Binder substitutions against the ribonuclease P protein component

The target is the ribonuclease P protein component from Gammaproteobacteria.

Target sequence: MMGSETNSFGFSQELRLLSAKQFSFVFADANRIGNKAFTVLFRKNGQTHPRLGLAIAKKQVKLATGRNLIKRKIRESFRLNQHRLPAVDFVFMVRRDINHMDAKAIDDALAHVWRKTRKLCENY

Starting binder sequence: SERDRIEEQIMIIENRMQFIASLASQLNAANQRYKDAAKRFLKKARRVIAEHGDDLDAILALAEESKRVLATLMKVANAQDQ

Backbone model:
Amino acid sequence: MMGSETNSFGFSQELRLLSAKQFSFVFADANRIGNKAFTVLFRKNGQTHPRLGLAIAKKQVKLATGRNLIKRKIRESFRLNQHRLPAVDFVFMVRRDINHMDAKAIDDALAHVWRKTRKLCENY
Amino acid sequence: SERDRIEEQIMIIENRMQFIASLASQLNAANQRYKDAAKRFLKKARRVIAEHGDDLDAILALAEESKRVLATLMKVANAQDQ
Repeated sequence: MMGSETNSFGFSQELRLLSAKQFSFVFADANRIGNKAFTVLFRKNGQTHPRLGLAIAKKQVKLATGRNLIKRKIRESFRLNQHRLPAVDFVFMVRRDINHMDAKAIDDALAHVWRKTRKLCENY
Repeated sequence: SERDRIEEQIMIIENRMQFIASLASQLNAANQRYKDAAKRFLKKARRVIAEHGDDLDAILALAEESKRVLATLMKVANAQDQ
């Protein structure tokens, strides 16, 4: 029984966008949030929880270690905020400026995305 | 800035192009006309980005077209799976 409680804030498959169809759903009709680090698309999903997709291209972040670090930061921030987010599907893309941002600036940019998402969904 | 808007829209378009290619590859022979239309769009999109990649109006028009092409392929793929 303990395992299910400890995994309620994990990053299980049900919290992820994995298929081309799931990504296409968001890309076909989404709200957009932009800042220095990120371009984020989101769309109401009809589920009971948010889901996260990552589309971090080599064109924006050349080194695999950099892409993996950014993916880890996005996932950790999403996991910690998931219970305060509306039931939307997110797709995170990054801007080239992220390569010159320190960890605090990236964390602030993530907080901006979560805050803006809540505001935009509140006004609908 | 206008340059930031263009770069952002190109990134969104390029992601849509990836999913358009993926969905088109999943279409069966009965839907060949949609596969062909997707291939024509992808060729056009690459050319517009290469030749007009600093023209906001051209990129915004391409962004809107990419939405329609993606939405159409999603409908066709869903109908095929029925």

Nothing here has been tested at the bench, so all structures and effects on binding are computed predictions.

Problem: The starting binder is the current lead. What is the verdict on changing its asparagine 15 to glutamate and phenylalanine 19 to glycine?

Solution: Unfavourable, with much weaker predicted binding. In the lead, both residues sit in helix 1 against target Phe27, and Phe19 also meets target Ala20 and Phe23. The mutant cannot be placed reliably. Glycine removes an aromatic ring and glutamate brings charge to a nonpolar patch, so either could be responsible.

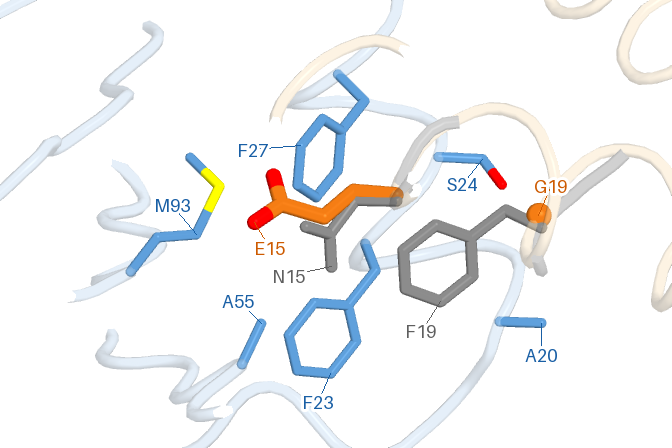
Asparagine 15 to glutamate and phenylalanine 19 to glycine, overlaid on the earlier pose near target Phe23 and Phe27, with old side chains gray, new ones orange and target residues blue. The close-ups each come from a single predicted structure, whose polar contacts are dashed; the description keeps to bonds found in a majority of the models.

Problem: What is the net effect of changing the lead's methionine 11 to tyrosine and leucine 70 to glutamine?

Solution: A large net loss in predicted binding. Met11 in helix 1 lies against target Thr39, Gln60 and Met93, while Leu70 in helix 3 covers target Ser24, Phe27 and Ala28. No dependable bound arrangement emerges for the mutant. A rigid ring may crowd the first site, or a polar amide may suit the second poorly.

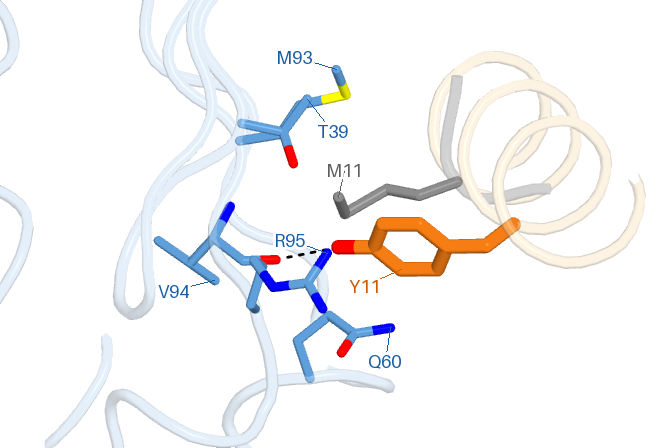
Methionine 11 to tyrosine, beside target Thr39, Gln60 and Met93.

Problem: Does changing methionine 74 to leucine make the binder a weaker or stronger partner?

Solution: Much weaker, the prediction suggests. Met74 in helix 3 rests on target Ser24 and Phe25, and with leucine the binder's placement becomes uncertain. The shorter, branched side chain may fit less well in this particular design.

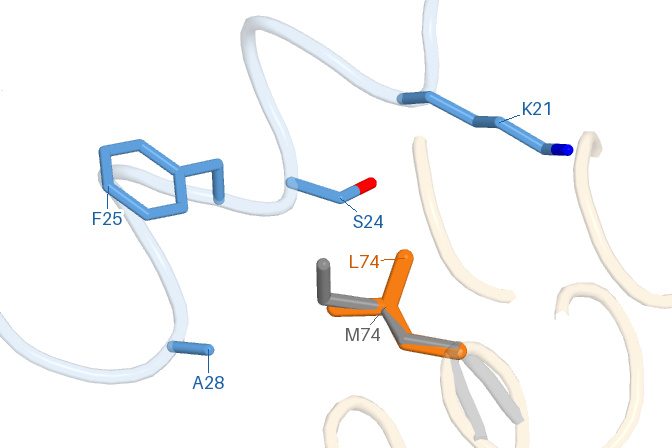
Methionine 74 to leucine, overlaid on the earlier pose near target Ser24 and Phe25.

Problem: Suppose we change leucine 23 to histidine and leucine 70 to tyrosine. Would this be a poorer binder?

Solution: Yes, it is predicted to be far poorer. Leu23 in helix 1 leans on target Lys21, and Leu70 sits against target Ser24, Phe27 and Ala28. Both substitutions introduce more polar rings that may fit badly, but without a trustworthy mutant complex, neither can be singled out.

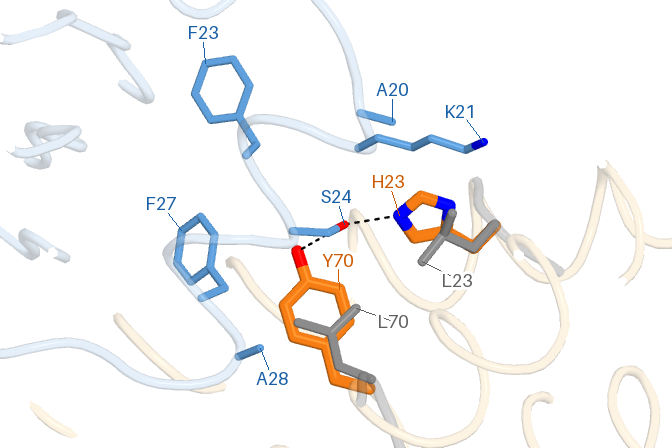
Leucine 23 to histidine and leucine 70 to tyrosine, with target Lys21, Ser24 and Phe27.

Problem: What is the verdict on glutamate 7 to arginine?

Solution: Unfavourable, as computed binding falls sharply. Binder Glu7 in helix 1 forms a salt bridge with target Arg96. The mutant has no convincing position on the target, plausibly because reversing the charge turns attraction into repulsion.

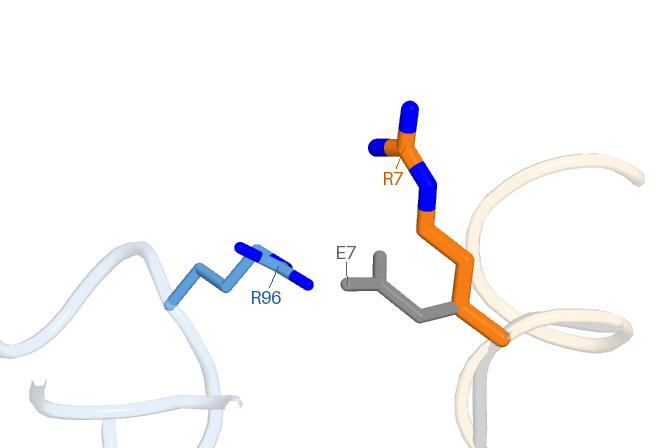
Glutamate 7 to arginine, overlaid on the earlier pose beside target Arg96.

Problem: What is the net effect of changing methionine 74 to tyrosine?

Solution: A net gain in predicted binding. Tyr74 keeps methionine's contacts with target Ser24 and Phe25 and also reaches target Lys21. Its broad ring probably covers more of this surface, where an aromatic group and the carbon chain of a lysine offer nonpolar contact. This mutant becomes the current lead.

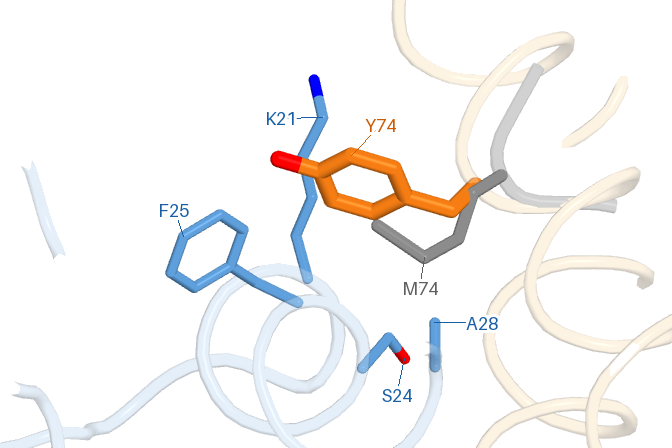
Methionine 74 to tyrosine, with target Lys21, Ser24 and Phe25.

Problem: Is a mutant with glutamate 8 to tyrosine and asparagine 15 to phenylalanine a weaker or stronger partner?

Solution: Far weaker, by prediction. In helix 1, Tyr8 still touches target Arg32 and Thr39 but gives up glutamate's salt bridge to the former and hydrogen bond to the latter. The bridge from binder Asp4 to target Arg95 also disappears. Phe15 keeps target Phe27 and adds Ala55, Ala57 and Met93, so the lost polar links may outweigh the extra packing.

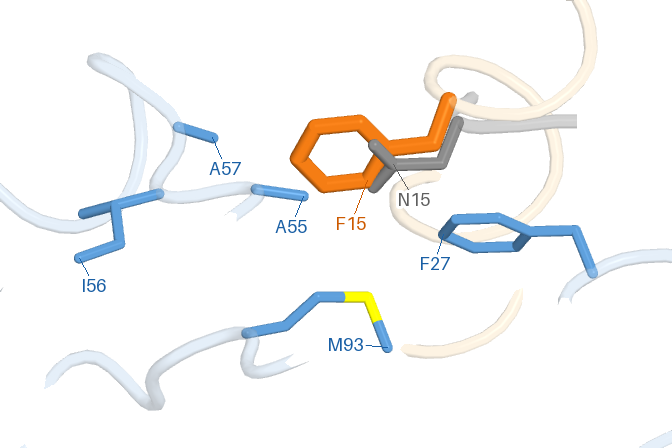
Asparagine 15 to phenylalanine, among target Phe27, Ala55, Ala57 and Met93.

Problem: Suppose we change aspartate 4 to glutamate and asparagine 78 to isoleucine. Would binding suffer?

Solution: No, it is expected to be about as good as before, and the lead stays. Glu4 in helix 1 preserves the salt bridge to target Arg95, though it lies near the negative charge of target Asp97. In helix 3, asparagine's hydrogen bond to target Lys21 gives way to a glancing contact from isoleucine. Together these changes seem to cost little.

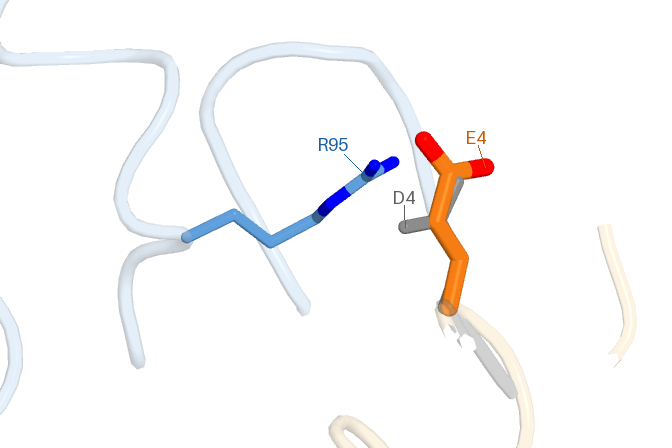
Aspartate 4 to glutamate, beside target Arg95.

Problem: What is the verdict on phenylalanine 19 to tyrosine together with lysine 67 to arginine?

Solution: Favourable, since modelled binding improves. Tyr19 meets target Ala20, Phe23 and Phe27 just as phenylalanine does. Arg67 in helix 3 retains lysine's packing against target Ala28 and adds a hydrogen bond to that residue's backbone. This bond is a plausible source of the gain, although neither substitution is tested alone. Both pass into the current lead.

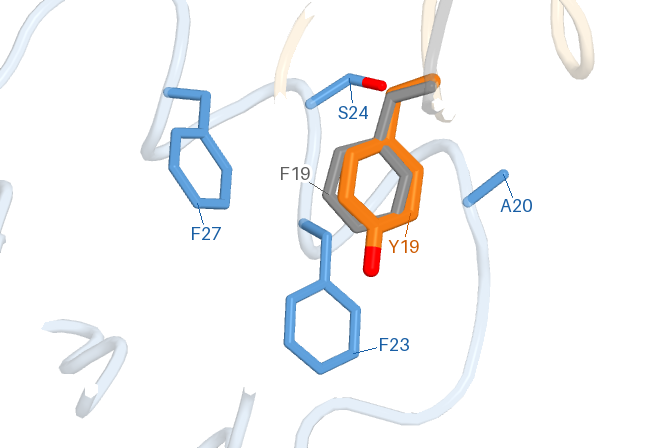
Phenylalanine 19 to tyrosine, with target Ala20, Phe23 and Phe27.

Problem: What is the net effect of changing isoleucine 49 to leucine?

Solution: Essentially no net effect is predicted. Position 49 lies in helix 2, and neither side chain makes lasting contact with the target, which probably explains why this conservative substitution matters so little. The lead keeps isoleucine.

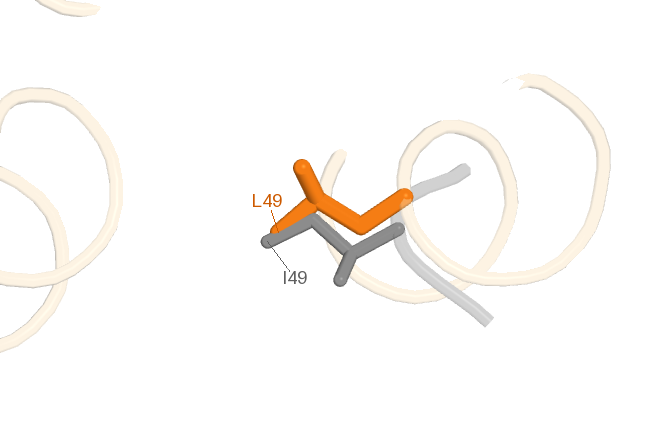
Isoleucine 49 to leucine, with no target residue near enough to draw.

Problem: Do glutamate 8 to aspartate and tyrosine 74 to leucine make a weaker or stronger partner?

Solution: Apparently neither, as computed binding is about the same. Asp8 keeps the salt bridge to target Arg32 and the hydrogen bond to Thr39, but loses glutamate's packing there. Leu74 touches target Lys21, Ser24 and Phe25, as tyrosine does, while binder Glu7 loses its bridge to target Arg96. The contacts do not explain why leucine is tolerated here but not in the starting binder. Neither substitution is kept.

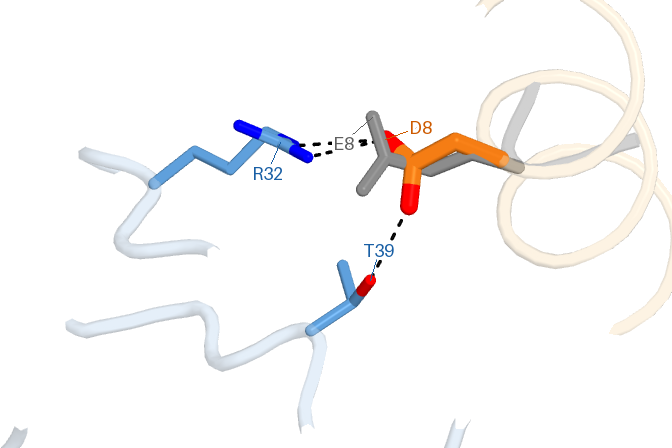
Glutamate 8 to aspartate, with target Arg32 and Thr39.

Problem: Suppose aspartate 4 to glutamate accompanies tyrosine 74 to leucine. Would this be a poorer binder?

Solution: Yes, a much poorer one in the prediction. The lead uses Asp4 to pair with target Arg95 and Tyr74 to cover target Lys21, Ser24 and Phe25, whereas the mutant yields no reliable complex. Each substitution has appeared in a neutral pair, so their effects seem to depend on the surrounding sequence.

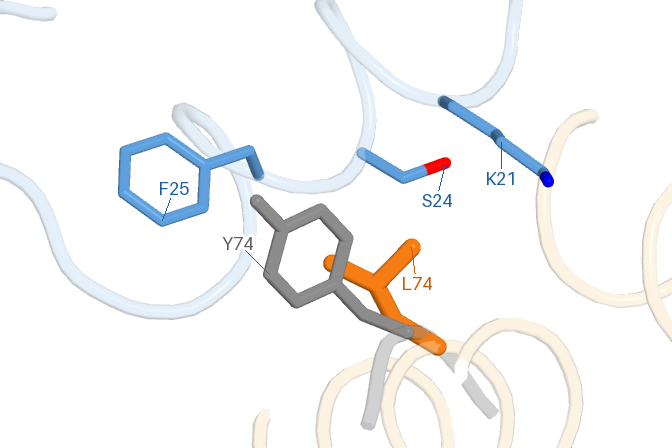
Tyrosine 74 to leucine, near target Lys21, Ser24 and Phe25.

Problem: What is the verdict on asparagine 78 to aspartate?

Solution: Unfavourable, with weaker predicted binding. Asn78 only grazes target Lys21 in the current lead, and Asp78 forms a salt bridge with it. However, binder Ile12 loses target Met93, binder Tyr74 loses target Ser24, and binder Arg67 loses its hydrogen bond to target Ala28. The new bridge may draw the binder into a poorer overall fit.

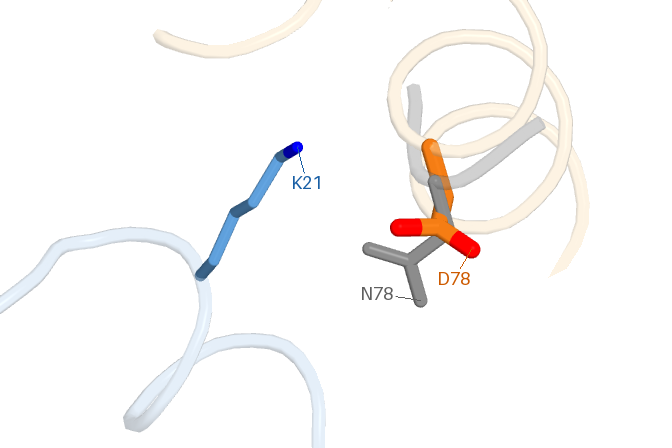
Asparagine 78 to aspartate, beside target Lys21.

Problem: What is the net effect of changing arginine 67 to phenylalanine?

Solution: A large net loss in modelled binding. Arg67 lies against target Ala28 and hydrogen bonds to its backbone. Phenylalanine's ring cannot donate that bond and lacks the flexibility and charge shared by arginine and lysine, which may be why the mutant's docking is uncertain.

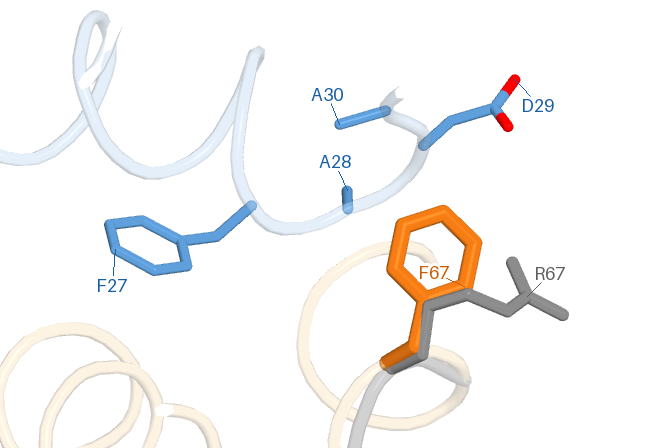
Arginine 67 to phenylalanine, overlaid on the earlier pose near target Ala28 and Asp29.

Problem: Does tyrosine 19 to isoleucine give a weaker or stronger partner?

Solution: Weaker, it appears from the prediction. Ile19 retains contact with target Ala20, Phe23 and Phe27 and even adds Ser24, so the contacts alone do not explain the loss. A flat ring may match the target's phenylalanines better than a branched side chain does.

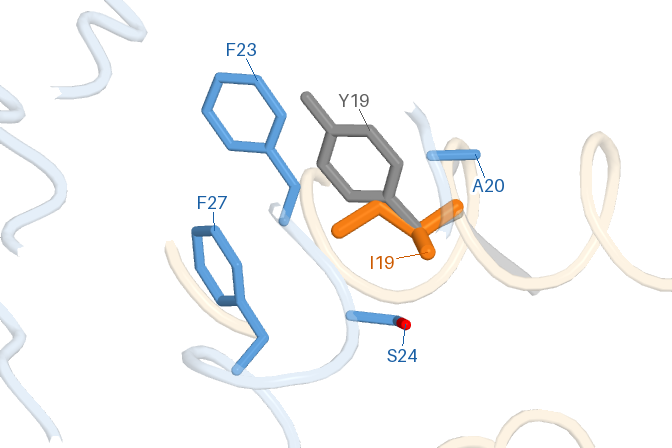
Tyrosine 19 to isoleucine, with target Ala20, Phe23, Ser24 and Phe27.

Problem: Suppose we change arginine 67 to proline. Would binding be poorer?

Solution: Yes, it is expected to be far poorer. Proline cannot reproduce arginine's hydrogen bond to the backbone of target Ala28, and no credible bound position is found. Proline also tends to disrupt helices, so it may distort helix 3, which presents Leu70 and Tyr74 to the target.

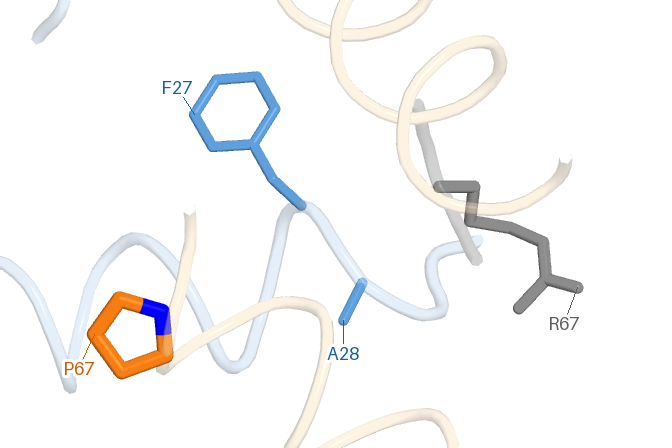
Arginine 67 to proline, overlaid on the earlier pose near target Phe27 and Ala28.

Problem: What is the verdict on asparagine 15 to phenylalanine together with tyrosine 19 to phenylalanine?

Solution: Favourable, with improved predicted binding. Where Asn15 meets only target Phe27, Phe15 also reaches target Ala55, Ala57 and Met93. Phe19 keeps tyrosine's contacts, and binder Ile12 gains packing against target Phe27. Filling the nonpolar patch at position 15 is the likeliest explanation, though it is not isolated, and would suggest that Tyr8 caused the loss in the earlier Phe15 mutant. Both substitutions are kept.

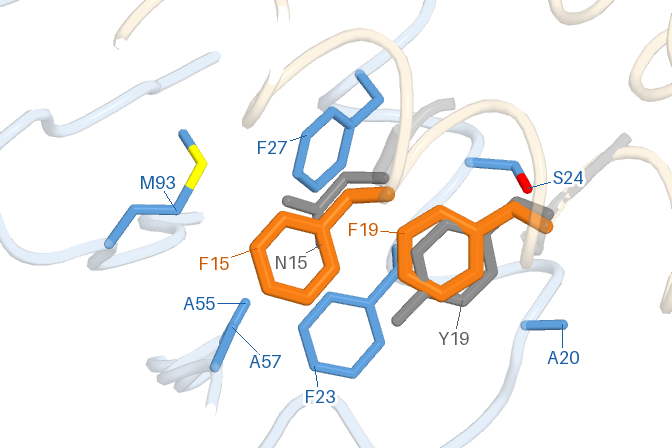
Asparagine 15 to phenylalanine and tyrosine 19 to phenylalanine, with target Phe23, Phe27, Ala55, Ala57 and Met93.

This last mutant is the best of the series and is predicted to bind far better than the starting binder, with a confidently modelled interface. Its net substitutions are asparagine 15 to phenylalanine, lysine 67 to arginine and methionine 74 to tyrosine.

Final binder sequence: SERDRIEEQIMIIEFRMQFIASLASQLNAANQRYKDAAKRFLKKARRVIAEHGDDLDAILALAEESRRVLATLYKVANAQDQ

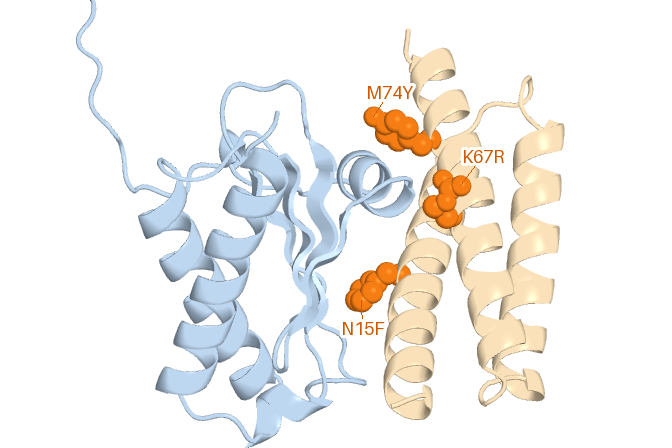
The final complex, with the target pale blue, the binder pale orange and side chains that differ from the start as orange spheres.

For this target, the predictions favour a nonpolar centre built around its Phe27. The binder supplies aromatic rings at positions 15 and 19, supported by Met11, Ile12, Leu23 and Leu70, with tyrosine at 74 covering target Lys21, Ser24 and Phe25. Binder Arg16 and Arg67 add hydrogen bonds to the target backbone at Phe27 and Ala28, respectively.

Around that centre, they favour acidic side chains facing the target's positive charges. Binder Asp4, Glu7, Glu8, Glu14 and Asp81 pair with target Arg95, Arg96, Arg32, Lys59 and Lys21, in that order.

They argue against arginine at binder position 7, isoleucine at 19, phenylalanine or proline at 67, and aspartate at 78, whose added salt bridge comes with losses elsewhere. Leucine at 74 is risky. Tyrosine at 8 or 11, glutamate at 15, glycine at 19, histidine at 23 and glutamine or tyrosine at 70 also warrant caution, although each is seen only alongside another substitution.